# Design review: a minibinder against HisH

The target was imidazole glycerol phosphate synthase subunit HisH.

Target sequence: MSDSIVDNVTANPQPEDKSSPFRGSGGIGIIRYGAGNIFSLTAALERLGIPYGMIFKEEDFDQYDRYIIPGVGHAGAAMNKLEQTGLIPKIKSLTKPVLGICVGMQLLTAHSEEGDSNLLNIFPVKTLRFKDSADYKVPHTGWNQTFPEKGNPLFENIPGGSHFYFVHSYFIEYDEAYTLSSTDYNNKFSASIWRDNFFGVQFHPEKSGKYGETLLTNFSKI

Starting binder sequence: MITREDFIKGAKRLKELLDKYEDIVSEYRDSLISDFLYYADTEPDGNLQEFLDKMEKETEEFKQ

All structures and outcomes here were predicted by computation, and none was measured in an experiment.

## 1. K54S+E58D

Both mutations lay in the binder's third helix, where K54 rested against target F39. Binder E58 lay along target G36, N37 and I38, hydrogen bonding to the backbone of the latter two. Following K54S+E58D, the binder was predicted to bind far more weakly than the starting design, which remained the current lead.

The candidate could not be placed reliably on the target. Both side chains had been shortened, so lost reach was plausible, but their effects could not be separated.

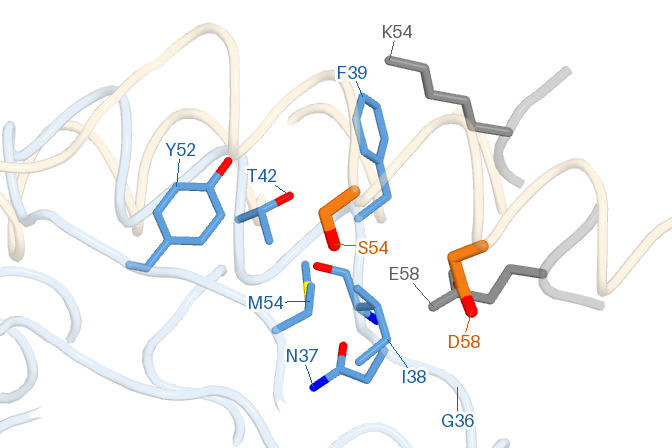
K54S+E58D overlaid on the earlier pose near target G36, N37, I38 and F39, with old side chains gray, new ones orange and target residues blue. Here and below, any dashes link polar atoms that lie close in one sampled model; the text goes by what most predictions agree on, which may be fewer bonds.

## 2. E58Y

This candidate changed only binder E58, the partner of the target backbone at N37 and I38. The E58Y variant's predicted binding was much weaker than that of the current lead, and it was dropped.

No dependable binding mode emerged. A carboxylate can accept hydrogen bonds from neighbouring backbone amides at once, an arrangement that a bulky phenol probably could not reproduce.

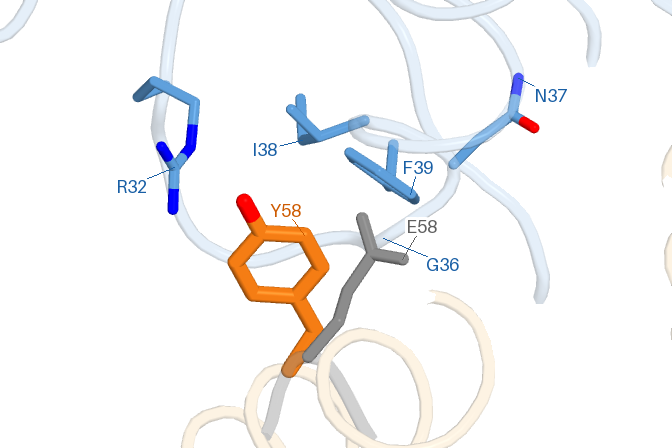
E58Y overlaid on the earlier pose, beside target R32, G36, N37, I38 and F39.

## 3. K54S

Binder K54, which leaned on target F39, became serine with E58 left intact. Carrying K54S, the binder was expected to attach far less firmly, so the current lead stood.

Its position on the target was uncertain. Lysine's long aliphatic stem can cover an aromatic ring, and the starting design may have depended on that contact.

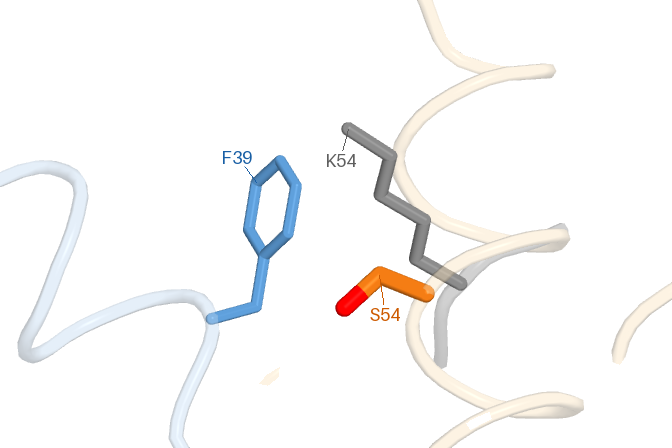
K54S beside target F39.

## 4. Y38G+E61D

Y38, in the binder's second helix, lay against target K207 and G209 and hydrogen bonded to the G209 backbone. E61, in its third helix, formed a salt bridge with target R32. Y38G+E61D greatly weakened predicted binding and was not kept.

There was no trustworthy complex to inspect. Glycine removed the ring and tends to destabilize helices, while aspartate shortened the reach toward R32. Either could have been responsible.

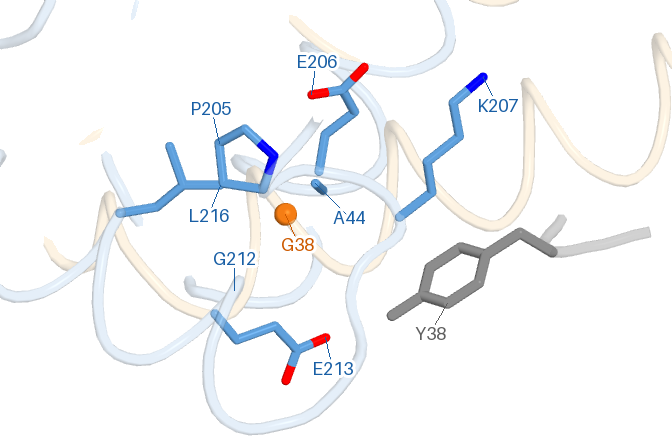
Y38G overlaid on the earlier pose, near target P205, E206, K207 and E213.

## 5. D30L+F51M

Binder D30, in the second helix, touched and hydrogen bonded to target T141, while binder F51, in the third, contacted target F39. Following D30L+F51M, the binder was predicted to bind far more strongly, and this candidate became the current lead.

L30 now met target V167, and M51 kept the contact with F39. Elsewhere, binder E58 gained a salt bridge with target R32, and binder E27 no longer sat close to the like charge of target E114. Hydrophobic packing at V167 and a more flexible partner for F39 were both plausible benefits, although this candidate alone could not apportion the gain.

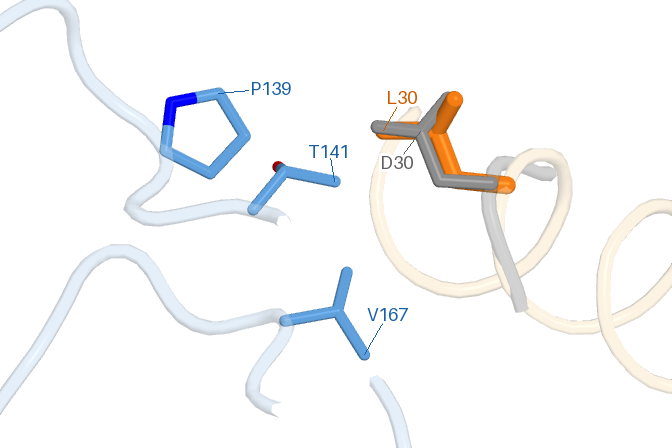
D30L with target P139, T141 and V167.

## 6. L30S

The newly introduced binder L30, which contacted target V167, was changed to serine. Computed binding of the L30S variant was weaker than that of the current lead, so leucine stayed.

S30 only grazed V167. Because M51 was unchanged, this comparison suggested that leucine contributed in its own right, probably by covering a nonpolar patch that a small polar residue left exposed.

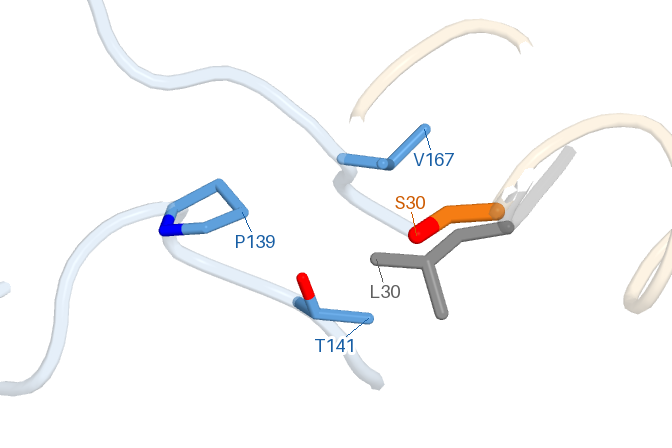
L30S with target P139, T141 and V167.

## 7. E27Q+D35Y

Both positions were in the binder's second helix. E27 nestled against target P139, V167 and H168 and hydrogen bonded to the backbone and side chain of S169. Binder D35 hydrogen bonded to target S40 and formed a salt bridge with K207. With E27Q+D35Y, the binder was expected to hold the target much less firmly, and the pair was discarded.

The prediction did not settle on a credible pose. Each mutation removed a carboxylate that had specific polar partners, so either might have caused the loss.

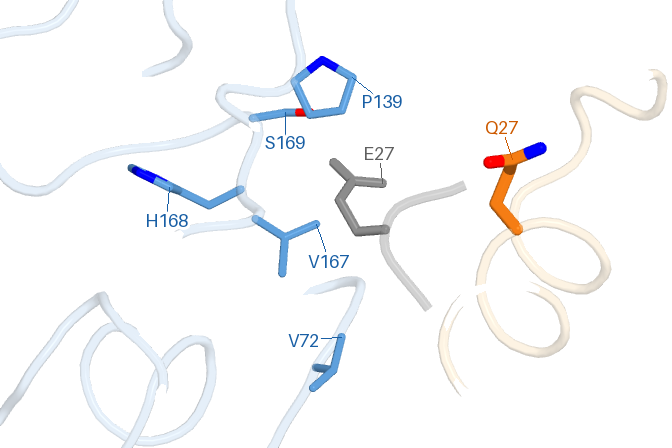
E27Q overlaid on the earlier pose, among target V72, P139, V167, H168 and S169.

## 8. K54S

Binder K54 still rested on target F39, and serine was now tried there alongside L30 and M51. K54S improved predicted binding and was carried into the current lead.

S54 remained in contact with F39. Binder S34 regained its packing against target K207, and binder V25 shifted from target H74 to G73, although E27 again approached target E114. These contacts did not clearly explain the gain. The same mutation had been very costly in candidate 3, so its effect depended on the background; perhaps D30L+F51M had made the lysine stem dispensable.

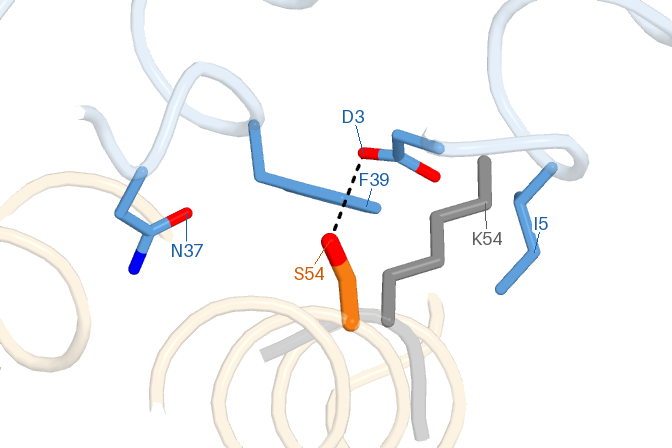
K54S with target D3, I5, N37 and F39.

## 9. D35E+F62L

Binder D35 engaged target S40 and K207. Binder F62, near the end of the third helix, touched target A35 and G73 and hydrogen bonded through its backbone to K81. Following D35E+F62L, modelled binding was far weaker, and the current lead was unchanged.

E35 kept its partners and added a hydrogen bond to the S40 backbone, while L62 retained only A35. Binder S31 lost a hydrogen bond to target K207, and binder S34 lost its packing there. The longer acid may have disturbed the network around K207, but a cost from L62 could not be excluded.

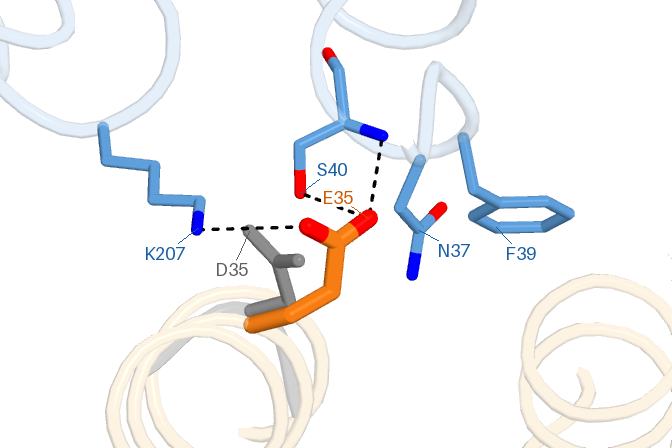
D35E with target N37, F39, S40 and K207.

## 10. S54P

Binder S54, in contact with target F39, was replaced by proline. The S54P variant showed much weaker predicted binding than the current lead and was set aside.

P54 still touched F39, and binder D35 lost its packing against target K207, a small change for so large a drop. Proline lacks the amide hydrogen needed within a helix, so strain in the third helix was a likely cause.

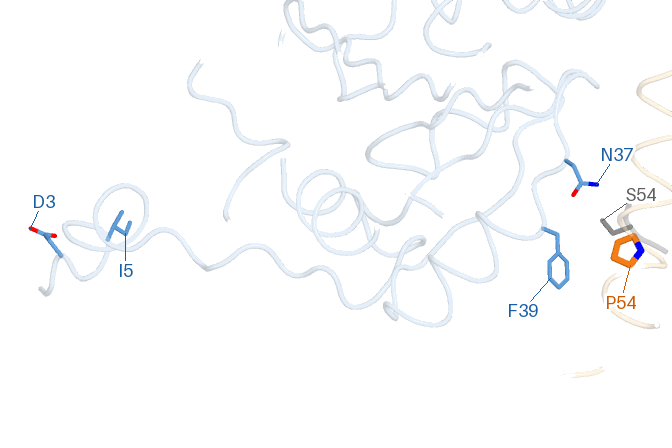
S54P with target D3, I5, N37 and F39.

## 11. E50L

Binder E50, in the third helix, only brushed target F39. Carrying E50L, the binder was expected to attach about as firmly as before, and the mutation was not adopted.

L50 made equally little contact, suggesting that the position was too peripheral for added hydrophobicity to help. Binder E58 traded its salt bridge with target R32 and packing at N37 for packing at I38 and a hydrogen bond to the F39 backbone, with no evident net effect.

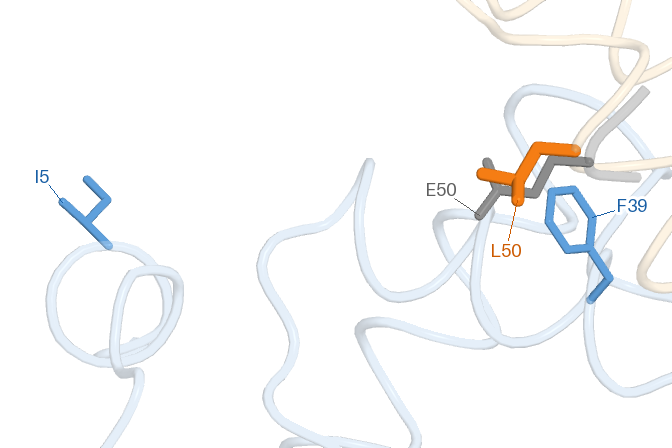
E50L with target I5 and F39.

## 12. S31W

S31, in the binder's second helix, hydrogen bonded to target K207 through both its side chain and its backbone. S31W sharply weakened computed binding, so serine was retained.

W31 reached target N37, V72, V167, H204 and K207, hydrogen bonded to H204 and kept the backbone bond to K207. However, the serine hydroxyl's bond was gone, binder L30 lost V167, and binder S34 and D35 no longer packed against K207. The large ring probably won its contacts by prying its neighbours away from theirs.

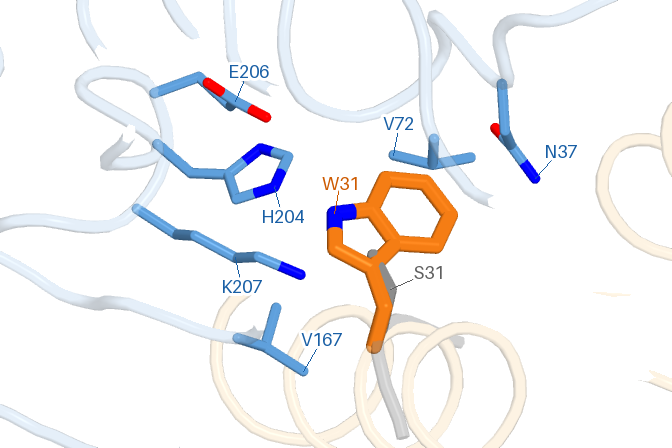
S31W among target N37, V72, V167, H204, E206 and K207.

## 13. F62V

Binder F62, which touched target A35 and G73 and made a backbone hydrogen bond to K81, was changed on its own. Following F62V, the binder was predicted to bind more strongly, making this candidate the current lead.

V62 gave up G73 but kept A35 and the K81 bond, which L62 had lost in candidate 9. Binder V25 added a contact with target H74, and binder E58 rearranged as it had in candidate 11, where the shift brought no gain. A compact side chain may have let the helix end seat more comfortably, though the contacts did not establish this.

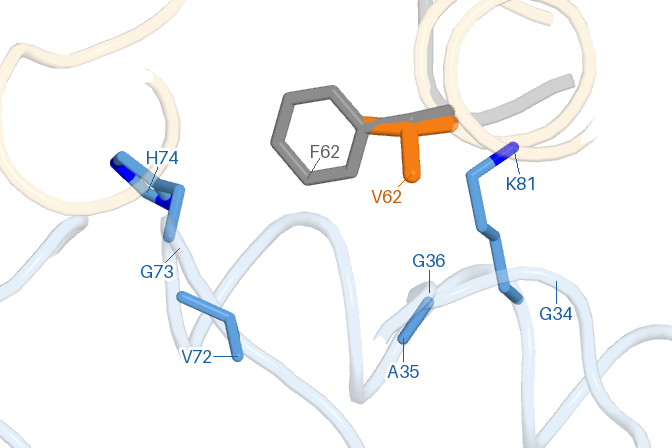
F62V with target A35, G73, H74, K81 and their neighbours.

## 14. E27A

Binder E27 lay against target P139, V167, H168 and S169 and hydrogen bonded to S169, but also sat near the negative charge of target E114. For the E27A variant, predicted binding was far weaker than that of the current lead, and glutamate stayed.

No reliable placement was found. The packing and hydrogen bonds of E27 apparently outweighed any repulsion from E114.

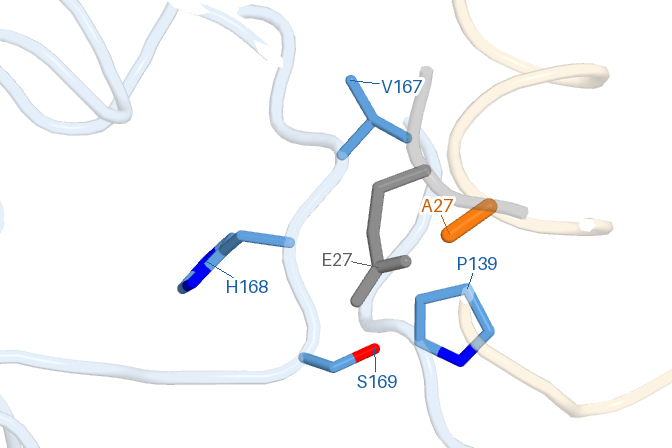
E27A with target P139, V167, H168 and S169.

## 15. E27P+E58I

This candidate altered both binder E27, at target S169, and binder E58, which by now hydrogen bonded to the target backbone at N37, I38 and F39. Carrying E27P+E58I, the binder was expected to attach far less firmly, and neither mutation was kept.

The binder adopted a different pose, with P27 skimming target F39, S40 and A43, and I58 against target Y165 and K207. Neither new side chain could hydrogen bond, so the move probably reflected the loss of the original anchors.

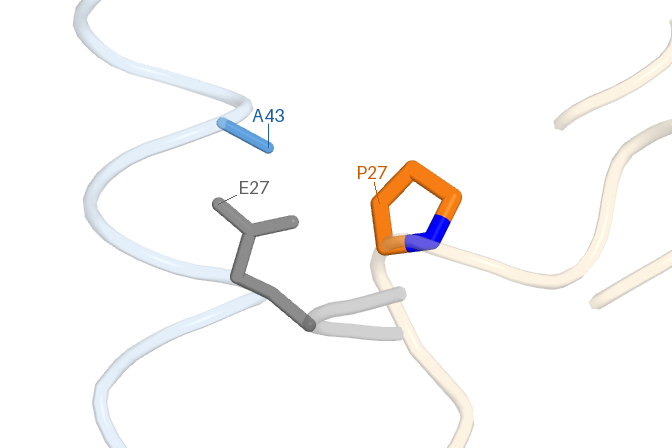
E27P near target A43, with the old binder overlaid on the new pose.

## 16. Y38H+S54K

Binder Y38 contacted target K207 and G209 and hydrogen bonded to the G209 backbone, while binder S54 touched target F39. Y38H+S54K greatly weakened predicted binding, leaving the current lead in place.

H38 kept K207 but lost G209, and K54 still met F39. Binder S34 and D35 also lost their packing against K207. Histidine was probably too short to replace the tyrosine hydroxyl, but S54K also reversed an earlier gain, so the loss could not be assigned to one mutation.

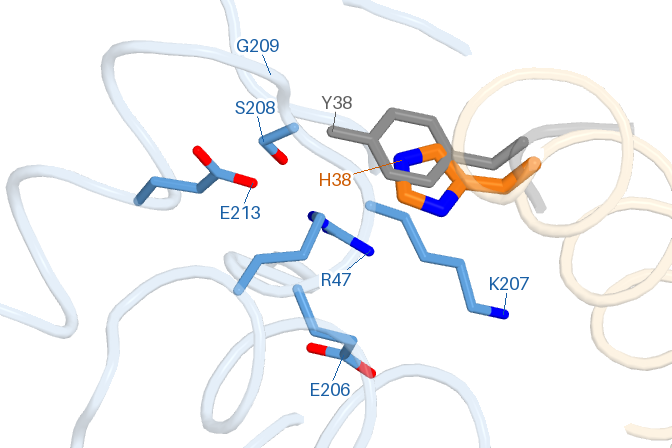
Y38H with target R47, E206, K207, S208, G209 and E213.

## The final design and what the predictions favored

The best design was candidate 13, carrying D30L+F51M+K54S+F62V. It had a confidently modelled interface and was predicted to bind far more strongly than the starting design.

Final binder sequence: MITREDFIKGAKRLKELLDKYEDIVSEYRLSLISDFLYYADTEPDGNLQEMLDSMEKETEEVKQ

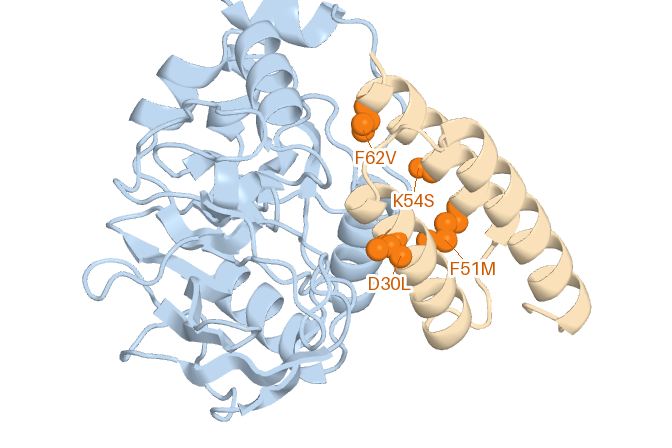
The final complex, with the target pale blue, the binder pale orange and the side chains that differ from the start as orange spheres.

The predictions favored glutamate anchors at binder positions 27 and 58, the first bonded to target S169 and the second to the target backbone from N37 to F39. They also favored an intact network around target K207, made by binder S31, S34, D35 and Y38, with a small polar residue at 31. The case for aspartate at 35, tyrosine at 38 and glutamate at 61, opposite target R32, rested only on paired mutations.

Around these polar contacts, the preferred binder had a hydrophobic leucine at 30 against target V167 and a compact valine at 62 against target A35. Target F39 was met by binder M51, never tested alone, and S54, which helped only once D30L+F51M was present.

The predictions argued against removing either anchoring carboxylate, putting proline in the third helix or crowding position 31, and leucine at peripheral position 50 offered nothing. Overall, they favored side chains that fitted their own site while leaving the neighbouring contacts intact.